Fitting a helical minibinder to ZapB

A long helical surface sets a binder an awkward chemical problem: its hydrophobic side chains lie among charged ones, so covering the former can also cut the latter off from water. The target here is the cell division protein ZapB from Gemmatimonadota, and the binder is a 94-residue minibinder that lays two helices along it. All structures and binding effects described here are computed, not measured.

Target sequence: MTSPYERPDTPELERLERLLALVEEELAGWRARCLKAEQEVGQRSGKGGASGAELQQARQRIGLLESENRLLHQRIAAVREQIERLRTRIRFVEEHGTGDAA

Starting binder: SEEIIEALEEIIEEINEIKDVIKDTLNQKKDGADDMQEILDELAGLMSPEQYKRLSDENKKQKEAFDNLIEQFDEIVEELVKKIEEMIEAEEAA

Co-folded model of the target and the binder:
């Protein structure tokens, strides 16, 4: 006879939420690297000339990567909300479907 | 009890949808790291060697981290689906 309080309810869901946190950390780290690269490229472009045009193009391409990163971050945030709704639904089903609750 | 089983089956479908979204997101991010490396290679002569190496090493580490996260995610999703299936079996037995 197993006590309900000893049964893990959502350890797999907790692991999934930790995985999403790691993904969000990596996306934030990427953003910080993009911002730093843009600043360092801008400092060197202060010397002007043809290298200025190449650096301006690189800054634009890095900016596009930052925009993509932001959209991916939003997508992961939406997934986090889905997971929180799943947690609630799973807990509801456990309370209405288990023999120790009914 | 059929309503509970249907709810659990819908939960499995949502978990699989989440799996697809996350894997697509991580693969898009890996593509972005490749794009950043191309930019770094084109600008290598305009950066300090230390800056270039640091940024390139971080891109490589990031791609490896995303590969590892994809693998861990696949494992976790399989375990979560298995747990839901066990809940369905328990409900059918009750």
């Amino acid at each position: 006879m197993t006590s309900p309080y000893e049964r893990p309810d959502t350890p797999e869901l907790e692991r999934l939420e930790r995985l999403l946190a790691l993904v969000e950390e990596e996306l934030a780290g990427w953003r910080a690297r993009c911002l730093k690269a843009e600043q360092e490229v801008g400092q060197r472009s202060g010397k002007g000339g043809a290298s200025g045009a190449e650096l301006q193009q690189a800054r634009q391409r890095i900016g596009l990567l930052e925009s993509e990163n932001r959209l991916l971050h939003q997508r992961i945030a939406a997934v986090r909300e889905q997971i929180e709704r799943l947690r609630t639904r799973i807990r509801f089903v456990e309370e209405h479907g288990t023999g120790d609750a009914a | 009890s059929e309503e509970i089983i249907e709810a659990l089956e819908e939960i499995i479908e949502e978990i699989n949808e989440i799996k697809d979204v996350i894997k697509d997101t991580l693969n898009q991010k890996k593509d972005g790291a490749d794009d950043m490396q191309e930019i770094l290679d084109e600008l290598a002569g305009l950066m300090s060697p230390e800056q270039y190496k640091r940024l390139s090493d971080e891109n490589k580490k990031q791609k490896e981290a995303f590969d590892n996260l994809i693998e861990q995610f696949d494992e976790i999703v399989e375990e979560l689906v298995k747990k839901i299936e066990e809940m369905i079996e328990a409900e059918e037995a009750a």

Each trial makes replacements in the template, meaning the best binder so far, and is judged against it. The first template is the starting binder.

Trial 1. Do lysine in place of Glu14 and methionine in place of Leu26 impair binding?

Prediction: No; binding is left intact. Both sit in the binder's first helix. Lys14 gives up the salt bridge to target Arg89 but still lies against target Leu86, while Met26 inherits the contact with target Val23. The bridge appears dispensable. The template stands.

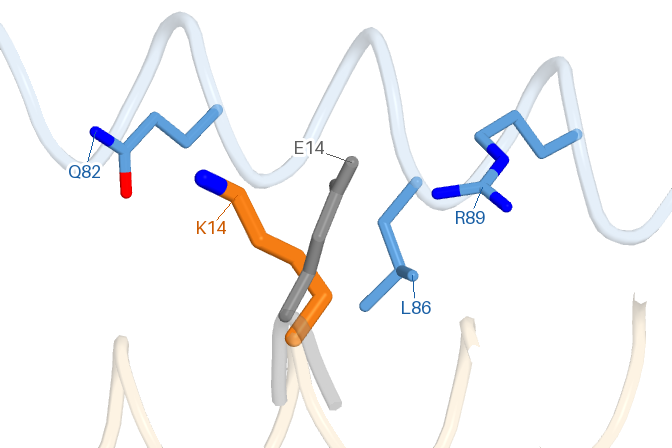
Lysine in place of Glu14 near target Gln82, Leu86 and Arg89, with the old side chain gray, the new one orange and target residues blue. Throughout, dashed lines are the polar contacts of just the one model drawn; the text follows the consensus of the predictions, so the two can differ.

Trial 2. Does tyrosine in place of Glu10 strengthen binding?

Prediction: No, binding stays about the same. This first-helix position trades a salt bridge with target Arg89 for packing against it. An aromatic ring can lie comfortably along arginine, which may offset the lost charge pair. Glu10 stays.

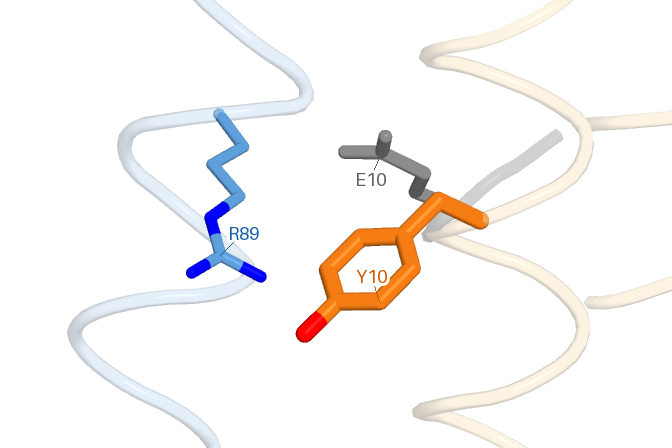
Tyrosine in place of Glu10 beside target Arg89.

Trial 3. Is complex formation favoured or disfavoured by asparagine in place of Ile39 with leucine in place of Gln62?

Prediction: Disfavoured. In the first helix, Asn39 keeps target Arg61 but exchanges target Ile62 for Ala58. In the second, Leu62 touches target Glu26 and Trp30 without glutamine's hydrogen bonds to the Glu26 backbone and Arg33. Binder Met36 also loses target Ile62. Either a poorer hydrophobic fit or the missing hydrogen bonds could be responsible, and neither replacement is kept.

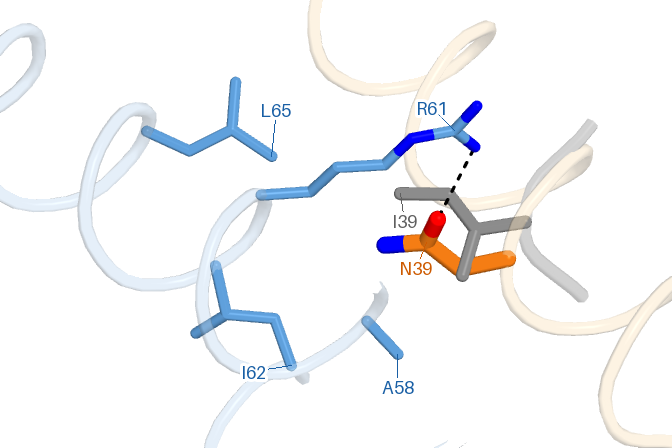
Asparagine in place of Ile39 among target Ala58, Arg61, Ile62 and Leu65.

Trial 4. Say whether isoleucine in place of Thr25 with leucine in place of Ala33 hurts or helps binding.

Prediction: Helps. Midway along the first helix, Ile25 retains target Leu72 and Ile76 and rests against Arg75, to which threonine forms a hydrogen bond. Leu33 reaches target Trp30, whereas alanine has no lasting contact. The added hydrophobic packing plausibly outweighs the lost bond, though the credit cannot be divided. Both enter the template.

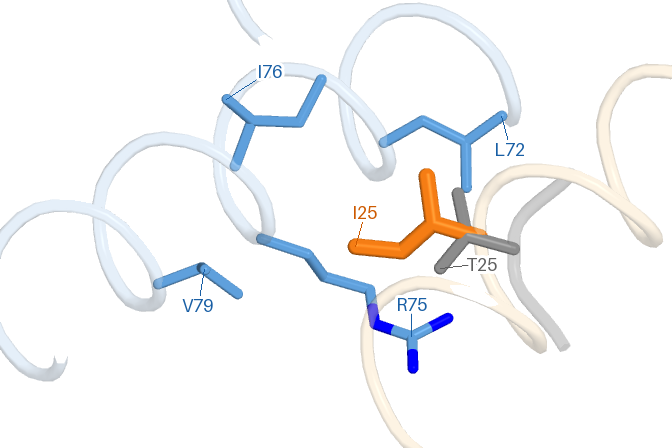
Isoleucine in place of Thr25 among target Leu72, Arg75, Ile76 and Val79.

Trial 5. Do isoleucines in place of Leu46 and Phe66 impair binding?

Prediction: No; binding holds steady. At the end of the first helix, Ile46 only brushes target Val41 and Ser51, which leucine packs against. In the second helix, Ile66 loses phenylalanine's contact with target Glu26. These contacts may contribute little, or gains elsewhere, such as binder Glu58 pairing with target Lys36, may compensate. The template is unchanged.

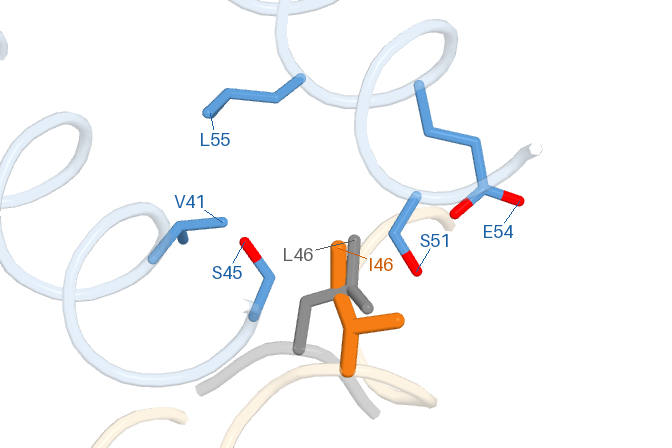
Isoleucine in place of Leu46 near target Val41, Ser45, Ser51, Glu54 and Leu55.

Trial 6. Does alanine in place of Lys29 strengthen binding?

Prediction: Yes, it strengthens binding. Lysine extends from the first helix among target Leu27, Trp30 and Leu72 and forms a hydrogen bond to Asn69; alanine merely grazes the hydrophobic residues. Meanwhile, binder Met36, Glu58 and Asn59 gain contacts with target Arg33. A likely reading is that a long, charged side chain is costly in this greasy patch, and removing it lets the helices settle differently. Ala29 joins the template.

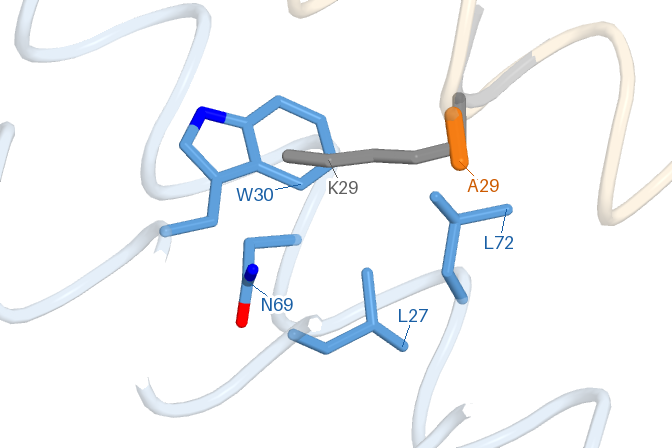
Alanine in place of Lys29 near target Leu27, Trp30, Asn69 and Leu72.

Trial 7. Is complex formation favoured or disfavoured by isoleucine in place of Asp35?

Prediction: Neither; formation is essentially unaffected. Isoleucine removes a first-helix negative charge near target Glu68 and packs against target Leu65. However, binder Met36 loses target Trp30, and binder Arg54 approaches the like-charged target Lys36, perhaps cancelling the benefit. Asp35 remains.

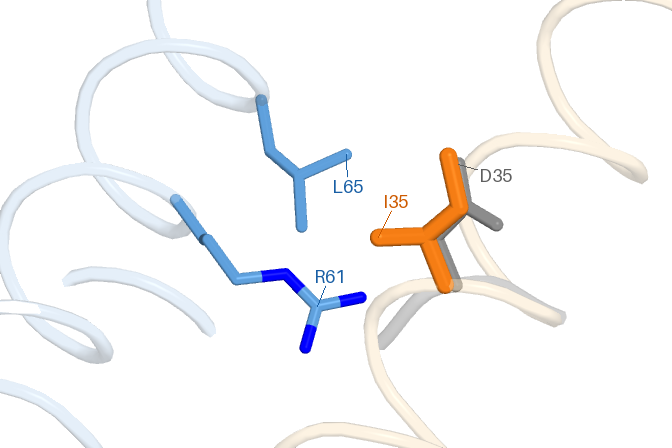
Isoleucine in place of Asp35 near target Arg61 and Leu65.

Trial 8. Say whether glutamate in place of Ala7 with phenylalanine in place of Met36 hurts or helps binding.

Prediction: Neither. Early in the first helix, Glu7 forms a salt bridge with target Arg89 and packs against Val93, both nearly beyond alanine's reach. Phe36 keeps target Leu65 but leaves Trp30, Arg33 and Cys34 for Ala37 and Ile62. The effects could be individually small or could offset each other. The pair is not adopted.

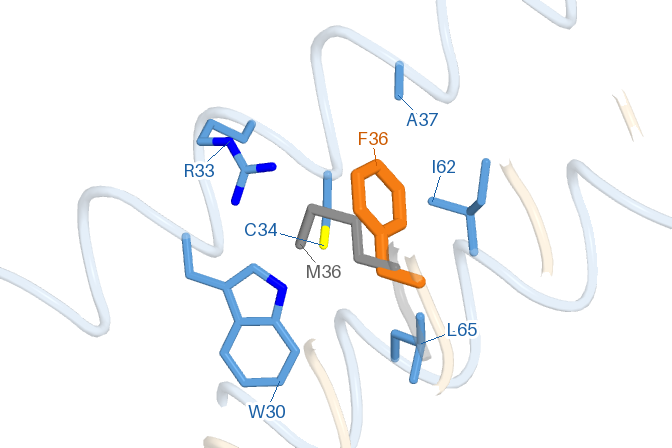
Phenylalanine in place of Met36 among target Trp30, Arg33, Cys34, Ala37, Ile62 and Leu65.

Trial 9. Do valine in place of Ile22, leucine in place of Phe66 and glutamate in place of Phe73 impair binding?

Prediction: No; binding is preserved. Val22 in the first helix and Glu73 in the second both lose target Leu16, but valine retains target Leu20 and Val79, and glutamate retains Leu19. Leu66 still meets target Glu26. Apparently neither aromatic ring is essential. The template stays as it is.

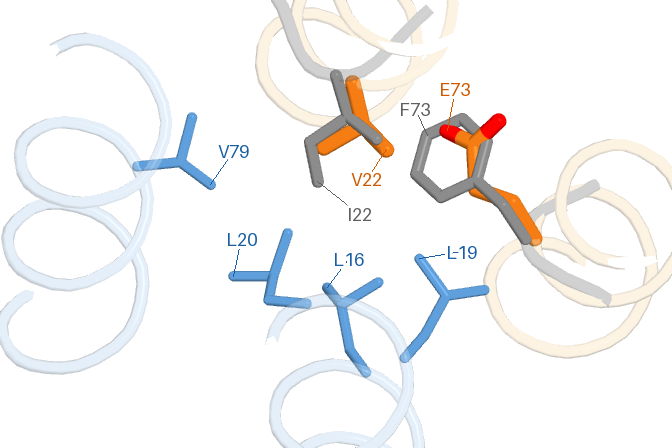
Valine in place of Ile22 and glutamate in place of Phe73 near target Leu16, Leu19, Leu20 and Val79.

Trial 10. Do phenylalanine in place of Leu26 and lysine in place of Glu42 strengthen binding?

Prediction: No, binding hardly changes. Phe26 covers target Val23 just as leucine and methionine do, suggesting room for various hydrophobic shapes. Later in the first helix, Lys42 loses the salt bridge with target Arg61 and finds no steady partner. A solvent-exposed charge pair is often worth little. Neither is carried forward.

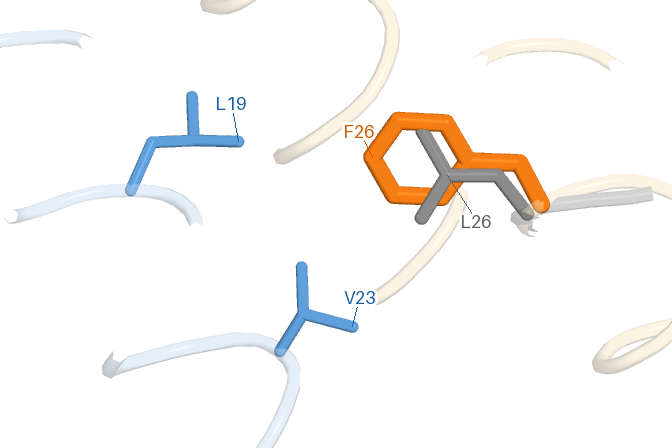
Phenylalanine in place of Leu26 near target Leu19 and Val23.

Trial 11. Is complex formation favoured or disfavoured by leucines in place of Glu58 and Gln62?

Prediction: Disfavoured. Leu58 still touches target Arg33 but forfeits the salt bridges to Arg33 and Lys36. Leu62 packs against target Glu26 and Trp30 but cannot hydrogen-bond to Glu26 or Arg33. This stretch of the second helix probably leaves target charges covered without partners. Leu62 also features in trial 3, which makes it suspect, although it is never tested alone. Both are discarded.

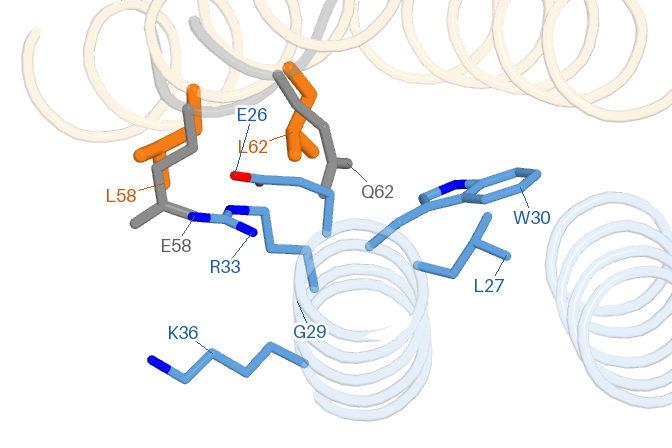
Leucines in place of Gln62 and Glu58 near target Glu26, Leu27, Gly29, Trp30, Arg33 and Lys36.

Trial 12. Say whether serine in place of Asp35 with isoleucine in place of Ala65 hurts or helps binding.

Prediction: Neither. Ser35, like isoleucine before it, removes the repulsion with target Glu68 and meets Leu65, and again binder Met36 loses target Trp30. In the second helix, Ile65 simply keeps alanine's contact with target Glu26. Relieving this repulsion seems to bring no net gain, and the template stands.

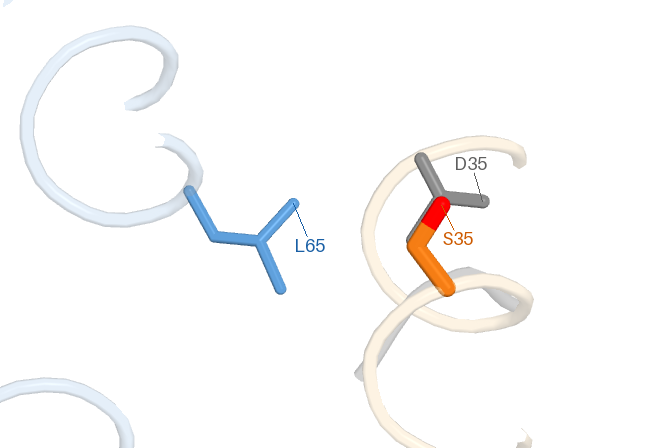
Serine in place of Asp35 beside target Leu65.

Trial 13. Do phenylalanine in place of Leu43, glutamine in place of Asn59 and valine in place of Ile76 impair binding?

Prediction: No; binding is left intact. Late in the first helix, Phe43 keeps target Ala58 and trades Val41 for Glu54 and Leu55. In the second, Gln59 touches target Arg33 without asparagine's hydrogen bond, while Val76 keeps target Glu12, Arg15 and Leu16 and adds Leu19. These conservative replacements seem mainly to redistribute packing. None is retained.

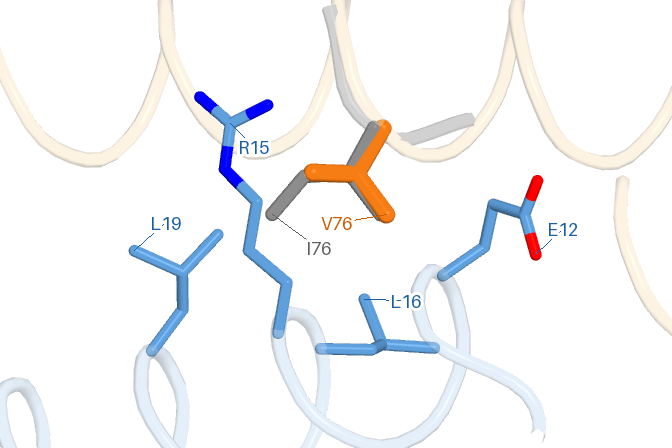
Valine in place of Ile76 near target Glu12, Arg15, Leu16 and Leu19.

Trial 14. Do glutamate in place of Ala7, serine in place of Gln62 and valine in place of Phe73 strengthen binding?

Prediction: Yes, binding is stronger. Glu7 again pairs with target Arg89 and touches Val93. Ser62 gives up target Trp30 and Arg33 but, unlike leucine, keeps a hydrogen bond to Glu26. Val73 retains target Leu19 and releases Leu16. Smaller side chains may let the second helix sit more comfortably, but the contacts do not single out a cause, and Glu7 brings no gain alongside Phe36 in trial 8. All three enter the template.

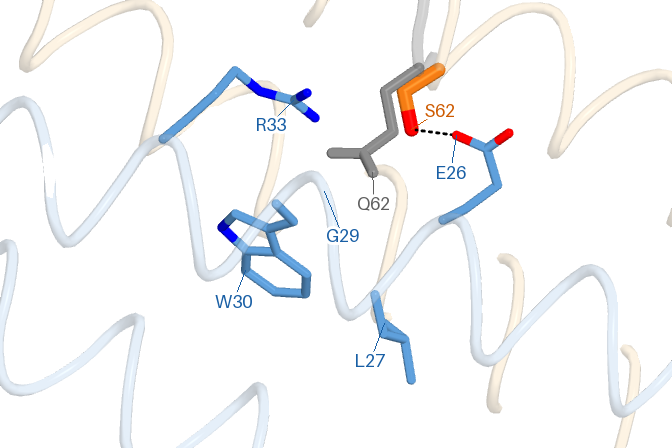
Serine in place of Gln62 near target Glu26, Leu27, Gly29, Trp30 and Arg33.

Trial 15. Is complex formation favoured or disfavoured by arginine in place of Leu8 with lysine in place of Glu10?

Prediction: Neither. Arg8 preserves leucine's contact with target Val93, presumably through its hydrocarbon stem. Lys10 loses the salt bridge and scarcely meets target Arg89. Binder Glu7 and Glu14 remain available to that arginine, which may explain the tolerance. The template is unchanged.

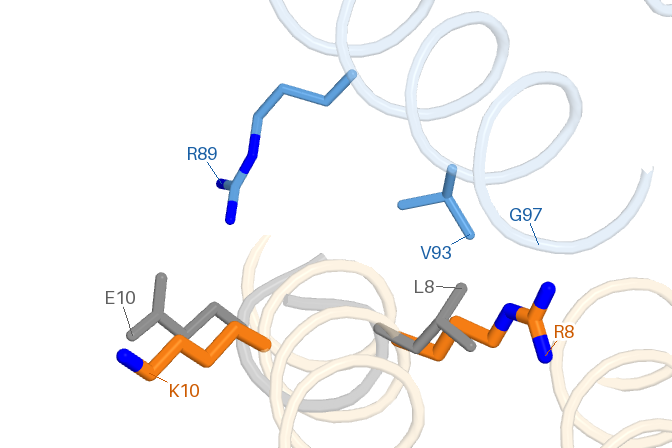
Arginine in place of Leu8 and lysine in place of Glu10 near target Arg89, Val93 and Gly97.

Trial 16. Say whether leucines in place of Gln51 and Phe66 hurt or help binding.

Prediction: Neither. At the start of the second helix, Leu51 loses the hydrogen bond to target Glu40 but packs against Glu40 and Lys36, perhaps an even trade. Leu66 again maintains contact with target Glu26. Neither is kept.

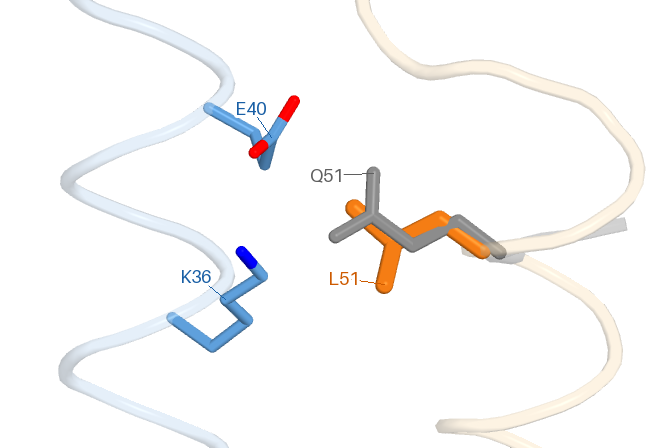
Leucine in place of Gln51 beside target Lys36 and Glu40.

Trial 17. Do tryptophan in place of Ile22 and histidine in place of Leu80 impair binding?

Prediction: Yes, binding is impaired. Trp22 keeps target Leu20 but leaves Leu16 and Val79 for Leu19 and Val23, and binder Val73 loses Leu19. Late in the second helix, His80 retains target Glu12 and Leu13. The bulky indole may crowd a space suited to isoleucine or valine, though the more polar histidine could also contribute. Both are dropped.

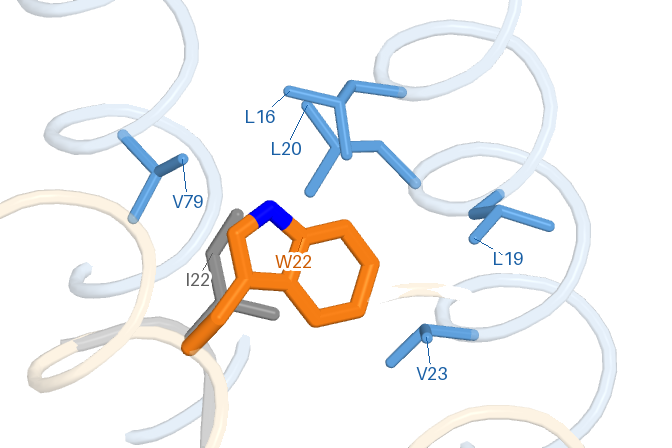
Tryptophan in place of Ile22 among target Leu16, Leu19, Leu20, Val23 and Val79.

Trial 18. Do threonine in place of Val21 and glutamate in place of Leu46 strengthen binding?

Prediction: No, binding stays about the same. Thr21, shaped much like valine, keeps target Val79. Glu46 retains the backbone hydrogen bond to target Arg44, adds bonds to the backbone of Gly48 and Ala50, and touches Leu55. These may be worth little along a probably flexible, glycine-rich stretch. The template stands.

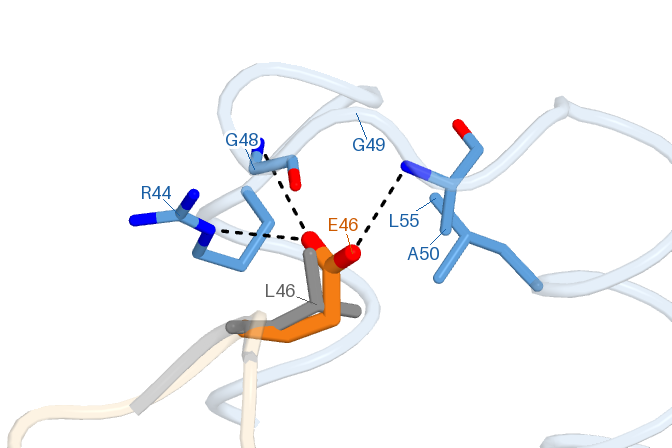
Glutamate in place of Leu46 near target Arg44, Gly48, Gly49, Ala50 and Leu55.

The best design is the template from trial 14, carrying Glu7, Ile25, Ala29, Leu33, Ser62 and Val73. It is predicted to bind far better than the starting binder, and its interface is modelled with confidence.

Final binder: SEEIIEELEEIIEEINEIKDVIKDILNQAKDGLDDMQEILDELAGLMSPEQYKRLSDENKKSKEAFDNLIEQVDEIVEELVKKIEEMIEAEEAA

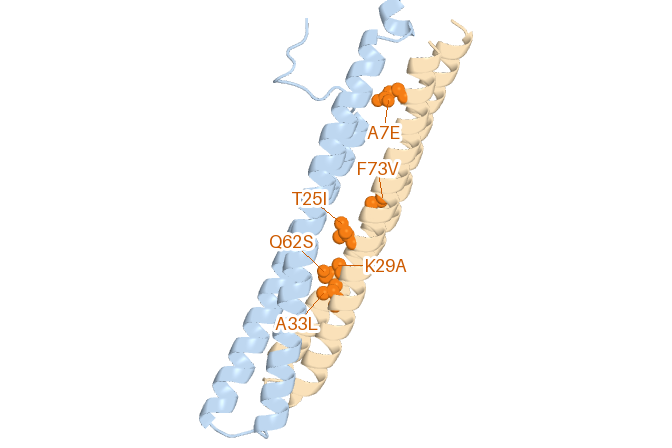
The final complex, with the target pale blue, the binder pale orange and side chains that differ from the start shown as orange spheres.

What does this target want? The predictions favour a continuous hydrophobic face. Binder Ile11, Ile15 and Ile18 cover target Ile83, Leu86 and Ile90; Ile22 and Leu69 meet the leucine-rich stretch from target Leu16 to Val23; and Ile39 lies against target Ile62 and Leu65. Several of these binder positions are never varied, so their importance is inferred from contacts. Near target Trp30 and Leu72, the predictions favour Ile25 and Leu33 as a pair, with a small, uncharged residue at binder position 29, the only gain traced to a single replacement.

Opposite target Glu26, Arg33 and Lys36, they favour polar partners, such as Ser62 and Glu58. Binder position 73 needs no aromatic ring, and the charge pairs at binder positions 10, 14 and 42 appear negotiable. Avoid lysine at binder position 29, and be wary of the combinations predicted to weaken binding: Leu62 with Asn39 or Leu58, and Trp22 with His80.